A protein surface that mixes aromatic rings with charged groups makes conflicting demands on a partner. The rings are best shielded from water, whereas the charges are costly to bury unless they meet a complementary group. A site of this kind, formed largely by helices and loops, lies on a CHAP domain-containing protein from an unclassified Nocardia.

Target sequence: MEKRPYNISDAWCASFASWLWEKAGYKVNWTNKNYVPSIWSDAKRMGLAANAANAQPGDMIIFDWQGDGNPDHVGIVESVNGNSITTIEGNSSDAIRRNNYRVGTSSLVGVVKPPPAGTQAQNVAV

The binder is a nanobody, with three variable loops (CDR1, CDR2 and CDR3) on a supporting framework.

Starting sequence: QVQLVESGGGLVQAEGSLRLSCLVSGDFSDYFFLGWYRQAPGKQREFVARIFYDGGTSYADSVRGRFTISKDNSKKTLYLQMGSLQPEDTAVYYCRLGDFSSYWGQGTQVTVSS

Predicted structure:
């Protein structure tokens, strides 16, 4: 039984990732920058989604820990060494943490590539 | 380099109010959240309240409805307005800047007498 009455403010991994992109100067017009499924859906529509094997520093990295087909966590790729990815994540045990993952892990949905420099990615309503 | 200095602690009677301040100095431009934590004697430090860069807030269940976190960016100051204080709120209160580094203040004592 979860004891958290403020579920959106307590699940701040998406807010942290989008904040880091804003600080880096990446311009994306997100539908909801604070909600992982929305970020991933936008990324696919904007052509920014890619396989995690293509991870590079600066990418968002998307997870589905529950395995229900609905992405539920996001981090930022810090470094890649072979098939080992080091991330920076908000709300990792209620903290900003570095974590490590392997490409091919089933919970790893994909990455979101920053838009090209000097451009703004737009979400088109369907 | 960031420094955090808490003030406003003291002795207060139960059901009373107190306002804590935290002055943030140094390179302040890149925080993600500012927060208040507390540590009672013999206990682990616990989360109290957090305010994010965009103004969103969250609170521990034990203080929700009684405490209000706020900030004044022009004064580089974080506040915690504490109301309906109880003896269980007695602790050293710390402010924290949430970024890649873990910056903490030295703490301010709050003592709630019955």
């Amino acid at each position: 039984m979860e004891k958290r009455p403020y579920n959106i403010s307590d699940a701040w991994c998406a807010s942290f990732a989008s904040w880091l992109w804003e600080k880096a100067g990446y311009k994306v017009n997100w539908t909801n920058k604070n909600y992982v499924p929305s970020i991933w859906s936008d990324a696919k529509r904007m052509g920014l989604a890619a396989n995690a094997a293509n991870a590079q520093p600066g990418d968002m990295i998307i997870f589905d820990w529950q395995g229900d087909g609905n992405p539920d966590h996001v981090g930022i790729v810090e470094s890649v060494n072979g098939n080992s990815i080091t991330t920076i994540e908000g709300n990792s045990s209620d903290a900003i943490r570095r974590n490590n993952y392997r490409v091919g892990t089933s919970s790893l949905v994909g990455v979101v590539k920053p838009p090209p420099a000097g451009t703004q990615a737009q979400n088109v309503a369907v | 380099q960031v420094q955090l200095v808490e003030s406003g602690g003291g002795l207060v009677q139960a059901e009373g109010s107190l306002r804590l301040s935290c002055l943030v100095s140094g390179d302040f431009s890149d925080y993600f959240f500012l927060g208040w934590y507390r540590q009672a004697p013999g206990k682990q430090r616990e989360f109290v309240a957090r305010i994010f860069y965009d103004g969103g807030t969250s609170y521990a269940d034990s203080v929700r409805g009684r405490f209000t976190i706020s900030k004044d960016n022009s004064k580089k100051t974080l506040y915690l307005q504490m109301g309906s204080l109880q003896p269980e709120d007695t602790a050293v209160y710390y402010c924290r800047l949430g970024d890649f580094s873990s910056y903490w203040g030295q703490g301010t004592q709050v003592t709630v007498s019955s």

Residues are numbered sequentially along each chain, not by an antibody convention, and belong to the binder unless assigned to the target. All structures and effects on binding described here come from computation, not experiment. Each mutant is made from, and compared with, the best design so far, called the template. The first template has no reliably modelled position on the target.

## Mutant 1: Y53H

In the calculations, Y53H appears to be neutral for binding. The replacement exchanges a phenol in CDR2 for a smaller imidazole, keeping an aromatic ring that can form hydrogen bonds. Neither version docks convincingly, so the tie says little about what this position needs. The template is unchanged.

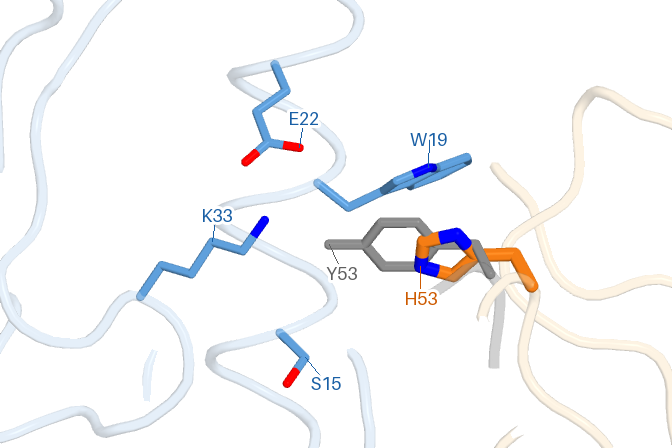
Y53H near target S15, W19, E22 and K33, with the old side chain in gray, the new one in orange and target residues in blue. Throughout, dashed lines are the polar contacts of just the one model drawn; a bond that most other predictions lack is treated as absent in the text.

## Mutant 2: D30T and Y53N

With D30T and Y53N on the binder, predicted affinity decreases. CDR1 loses a negative charge, and CDR2 trades an aromatic ring for a short amide. Without a dependable complex before or after, the decline cannot be traced to a contact or to either replacement. Both are dropped.

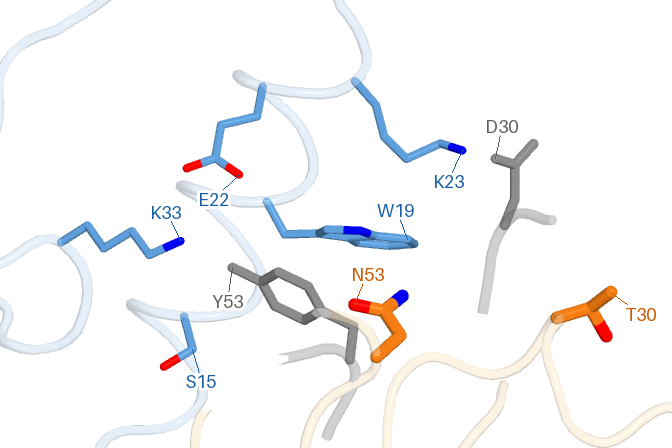
D30T and Y53N with target S15, W19, E22, K23 and K33.

## Mutant 3: Y59I

Modelled binding after Y59I remains comparable. A branched aliphatic side chain takes the place of a tyrosine in CDR2, but the binder's placement stays uncertain and offers no contacts to interpret. The template keeps Y59.

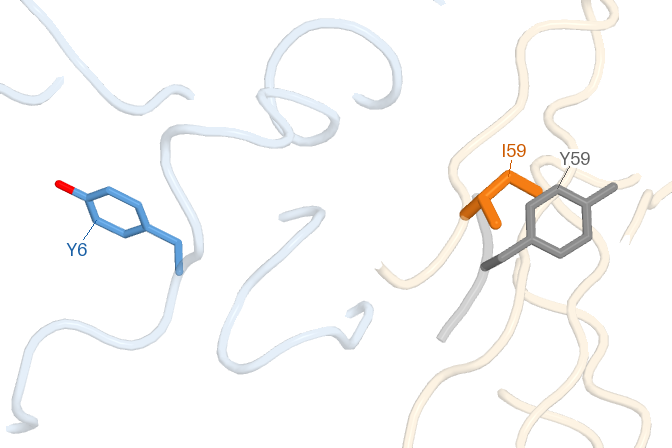
Y59I with target Y6.

## Mutant 4: R50S and S58T

Swapping in R50S and S58T is expected to leave the nanobody a weaker binder. The first removes a long, positively charged side chain from CDR2, while the second adds only a methyl group. R50S is the larger chemical change, but the pair is tested together and docking remains unresolved. Neither is kept.

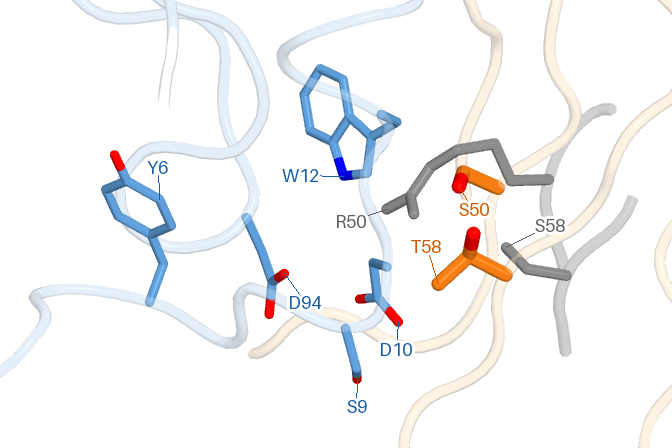
R50S and S58T with target Y6, S9, D10, W12 and D94.

## Mutant 5: F32V and D99S

According to the model, F32V and D99S together appear to boost binding. A credible complex now emerges. V32 in CDR1 rests against F16 and W19 on a target helix, and S99 in CDR3 grazes target W19 and I96.

A compact valine may fit against these rings where phenylalanine is too bulky, and serine may spare the cost of bringing a carboxylate up to a nonpolar surface. Either or both could account for the gain. This mutant becomes the template.

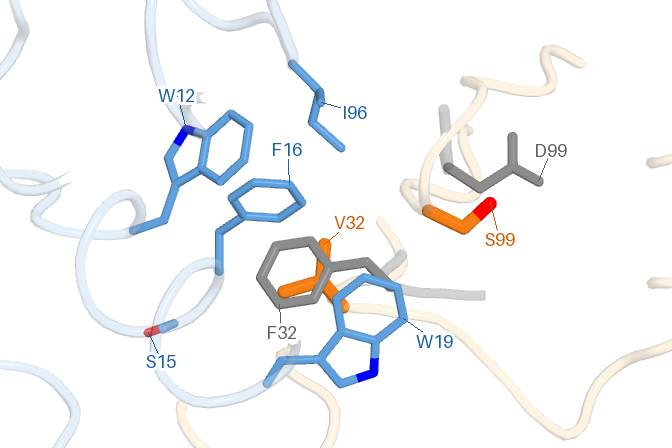
F32V and D99S with target W12, S15, F16, W19 and I96.

## Mutant 6: Y31R

With Y31R on the binder, computed affinity falls sharply. In the template, Y31 in CDR1 hydrogen-bonds to target W19 through its own backbone, and the mutant has no reliable docking. Arginine offers the same backbone groups, so this contact alone does not explain the loss. The tyrosine may help to shape the loop, or the new charge may be unwelcome. Y31 stays.

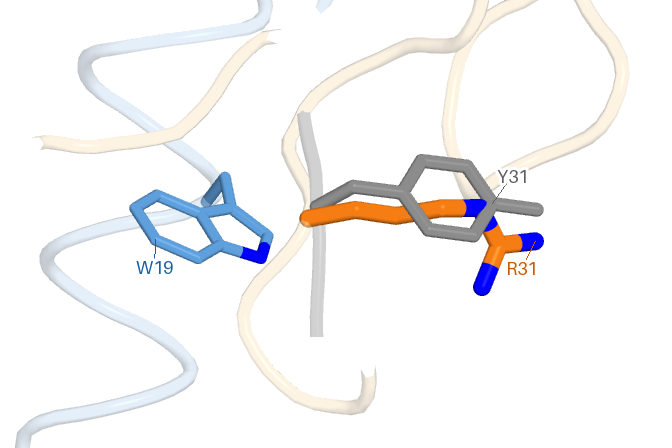
Y31R with target W19.

## Mutant 7: F100L

Predicted binding after F100L stays about the same. F100 in CDR3 lies against target W19, L20 and I88. Leucine keeps the contacts with W19 and L20 but meets target F16 in place of I88. This patch seems to need hydrophobic bulk more than an aromatic ring as such. With no clear gain, the template retains F100.

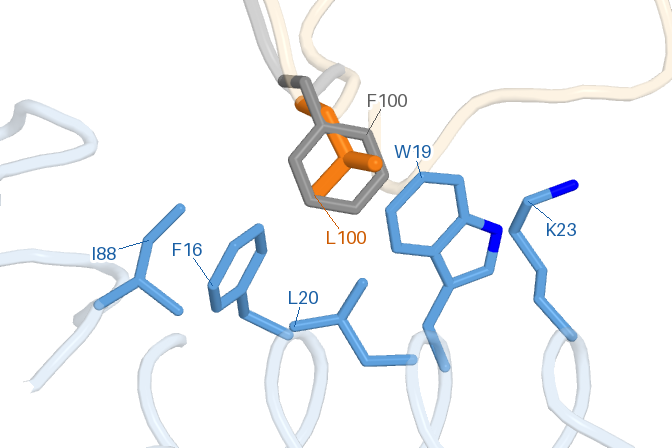
F100L with target F16, W19, L20, K23 and I88.

## Mutant 8: R50I and G98P

Introducing R50I and G98P is predicted to make a much weaker binder. In the template, R50 forms salt bridges with D10 and D94, both on target loops, and lies against target W12. G98 in CDR3 has no persistent contact. The mutant no longer settles into a trustworthy complex.

Isoleucine cannot pair with the carboxylates, and proline restricts a backbone that glycine leaves flexible. This mutant cannot separate the two effects, and it is discarded.

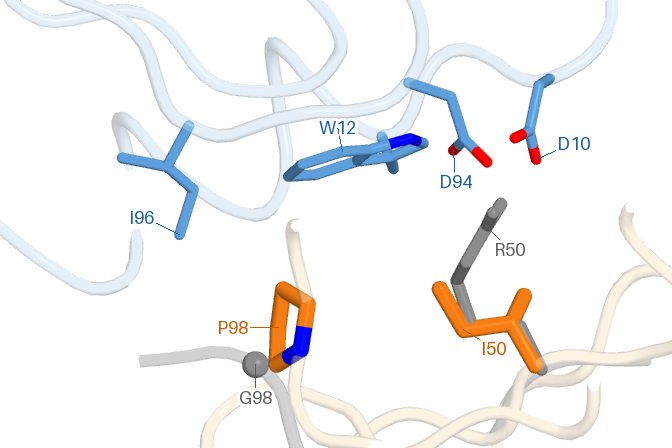
R50I and G98P, laid onto the template's pose, with target D10, W12, D94 and I96.

## Mutant 9: D30T and Y53T

In the calculations, D30T with Y53T appears to compromise binding. The template's D30 forms a salt bridge with target K23. Its Y53 lies against target W19 and E22 and hydrogen-bonds to target E22 and K33. With both replaced, the docking becomes uncertain.

Threonine has neither the charge of aspartate nor the reach and flat face of tyrosine, so either loss could matter. The template stands.

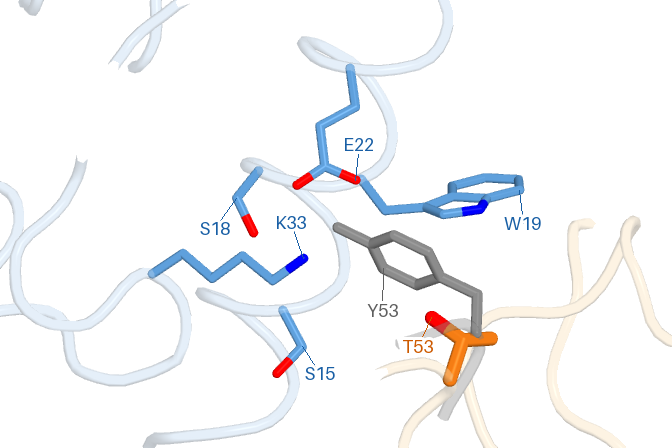
Y53T, one of the two replacements, with target S15, S18, W19, E22 and K33.

## Mutant 10: V32M and F33Y

With V32M and F33Y in CDR1, predicted affinity drops. Beforehand, V32 touches target F16 and W19, and F33 touches target W12. Afterwards the model cannot place the binder with confidence.

Methionine may crowd a space that suits valine, which would agree with the uncertain docking of the earlier designs carrying F32. Alternatively, the added hydroxyl of Y33 may lack room or a partner. Neither replacement is carried forward.

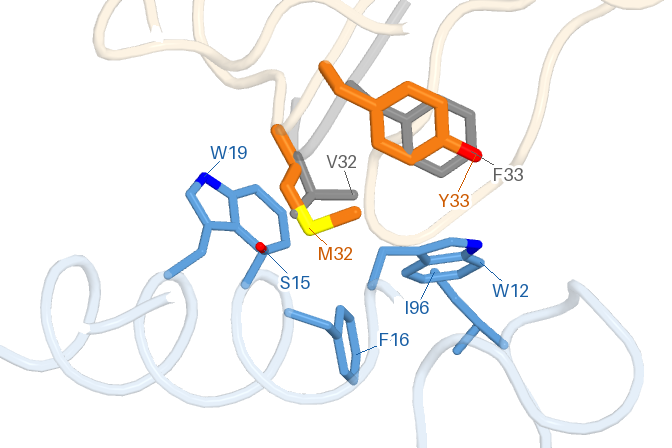
V32M and F33Y with target W12, S15, F16, W19 and I96.

## Mutant 11: R50L

Computed binding after R50L deteriorates greatly. This single replacement removes the arginine that bridges target D10 and D94 and touches target W12, and no dependable complex remains.

Leucine could in principle cover a tryptophan, but it offers nothing to a carboxylate. Charge pairing is therefore the likely requirement, consistent with the predicted losses in the mutants containing S50 and I50. R50 is retained.

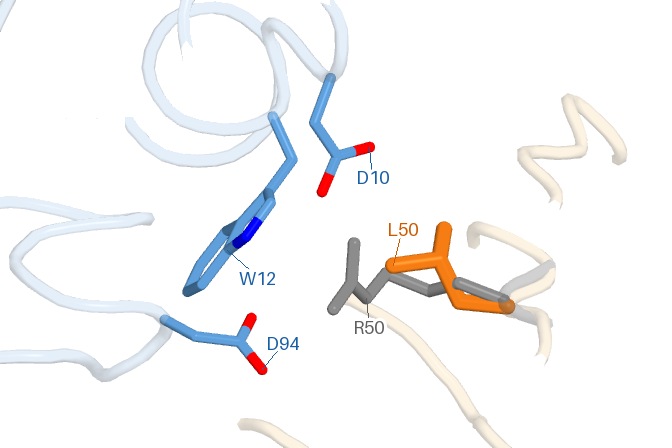
R50L, laid onto the template's pose, with target D10, W12 and D94.

## Mutant 12: L34M and G98Q

Swapping in L34M and G98Q is expected to give a much stronger binder. Q98 reaches target W12, whereas glycine made no lasting contact. Position 34 in CDR1 makes none as either leucine or methionine. Elsewhere, D54 loses its contact with target K33.

Glutamine plausibly helps by covering part of the indole without adding charge or imposing proline's backbone constraint. M34 could also contribute indirectly, through the nanobody's internal packing, so the credit belongs to the pair. Both enter the template.

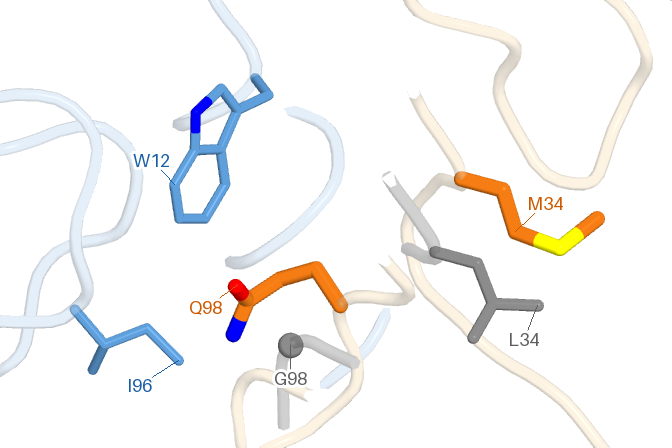
L34M and G98Q with target W12 and I96.

## Mutant 13: S58I and R96D

According to the model, S58I with R96D appears to compromise binding severely. S58 had hydrogen-bonded to target D10, while R96 in CDR3 had formed a salt bridge with target D94 and a hydrogen bond to its backbone. Neither new residue keeps a stable contact, and framework Y37 also loses its hold on target D94. Y53 gains contacts with target S18, W19 and K33, evidently without compensating.

Reversing a charge beside the target's aspartate is the likelier cause, although it is not tested alone. The template is kept.

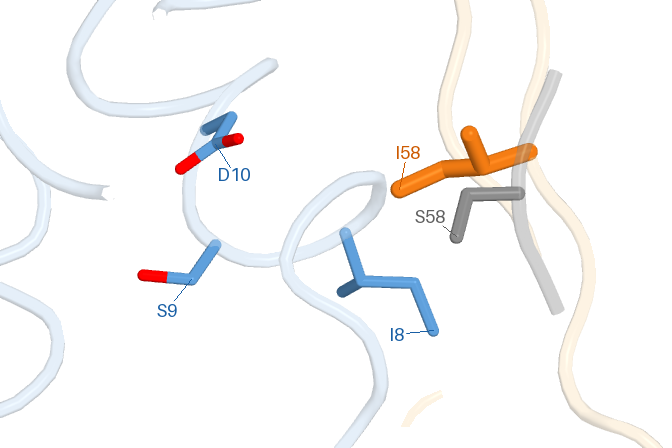
S58I, one of the two replacements, with target I8, S9 and D10.

## Mutant 14: G56L

With G56L on the binder, predicted affinity increases. Glycine at this CDR2 position had no sustained contact, but leucine leans against N34 on a target loop. Y53 gains a hydrogen bond to the backbone of target W19, and both Y53 and D54 come to rest against target K33.

The added side chain seems to extend the interface and reseat its neighbours. The S58 hydrogen bond to target D10 disappears, suggesting that it is dispensable. G56L joins the template.

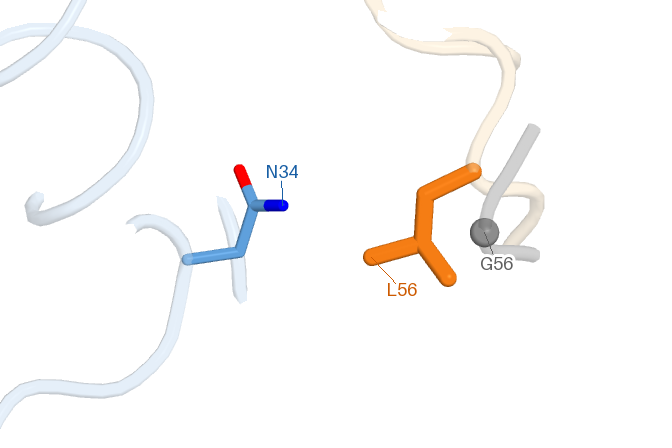
G56L with target N34.

## Mutant 15: S29D and Q98K

Modelled binding after S29D and Q98K deteriorates markedly. Position 29 in CDR1 has no regular contact before or after. K98 touches target I96, giving up the contact that Q98 made with target W12. Y53 also exchanges its hydrogen bond to the target W19 backbone for one to target S18.

Lysine may leave the tryptophan less well covered while bringing a charge to a nonpolar spot, though an indirect effect of D29 cannot be excluded. Both replacements are dropped.

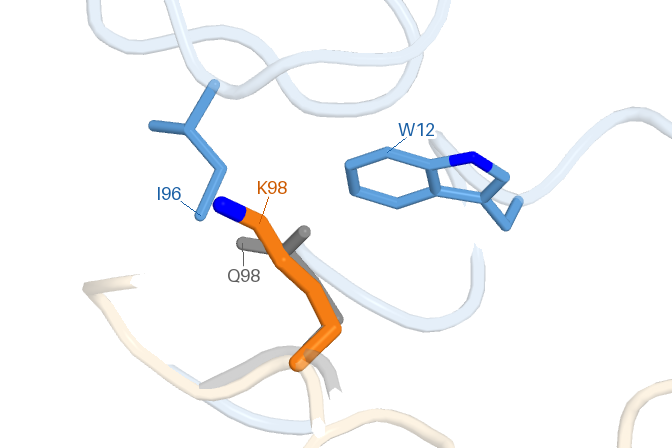
Q98K, one of the two replacements, with target W12 and I96.

## Mutant 16: Y53S and R96V

Introducing Y53S and R96V is predicted to leave a weaker binder. S53 keeps none of the tyrosine's packing or hydrogen bonds with target W19, E22 and K33, and V96 keeps none of the arginine's hold on target D94. The hydrogen bond to target W19 from the Y31 backbone is lost, while one from D30 appears.

Serine is presumably too short, and valine lacks a charge, but their shares of the loss are unknown. The template is unchanged.

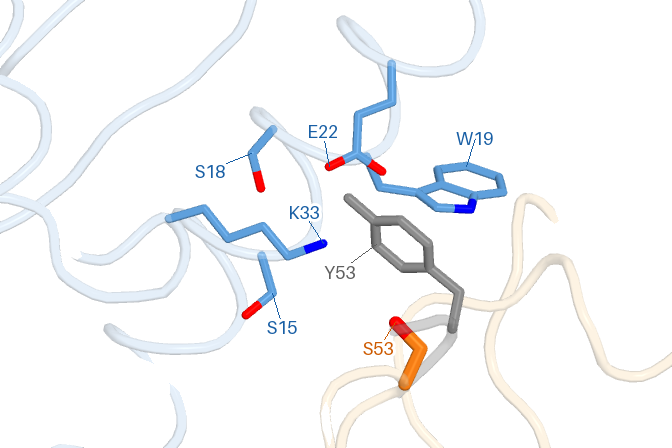
Y53S, one of the two replacements, with target S15, S18, W19, E22 and K33.

## What the target asks of a binder

The best design overall is mutant 14, which carries F32V, L34M, G56L, G98Q and D99S. It is predicted to bind far better than the starting nanobody, and its interface is modelled with moderate confidence.

Final sequence: QVQLVESGGGLVQAEGSLRLSCLVSGDFSDYVFMGWYRQAPGKQREFVARIFYDGLTSYADSVRGRFTISKDNSKKTLYLQMGSLQPEDTAVYYCRLQSFSSYWGQGTQVTVSS

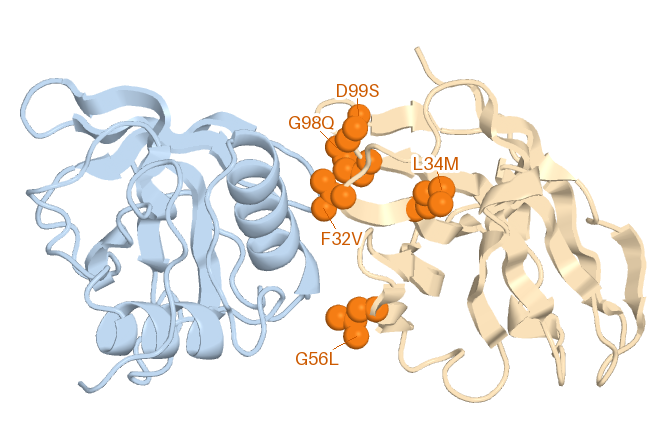
The final complex, with the target in pale blue, the binder in pale orange and side chains that differ from the start as orange spheres.

The predictions favor uncharged cover for the target's helical aromatic residues. V32, S99 and F100 gather around target W19, while F33, F52 and Q98 meet target W12. The preferred combination has a compact hydrophobic residue at 32, a small neutral one at 99 and glutamine at 98, accompanied by M34. Position 100 accepts either phenylalanine or leucine.

Around these rings, the predictions favor complementary polar groups. R50 pairs with target D10 and D94, R96 and Y37 also hold target D94, and D30 pairs with target K23. Y53 supplies both a ring and hydrogen bonds across target W19, E22 and K33. D54 hydrogen-bonds to target N34, and L56 adds hydrophobic contact there.

The clearest things to avoid, each predicted to be costly on its own, are leucine in place of R50 and arginine in place of Y31. Evidence from paired replacements also argues against removing the charge at 30 or 96, putting a small polar residue at 53, enlarging 32 or 33, and placing proline or lysine at 98.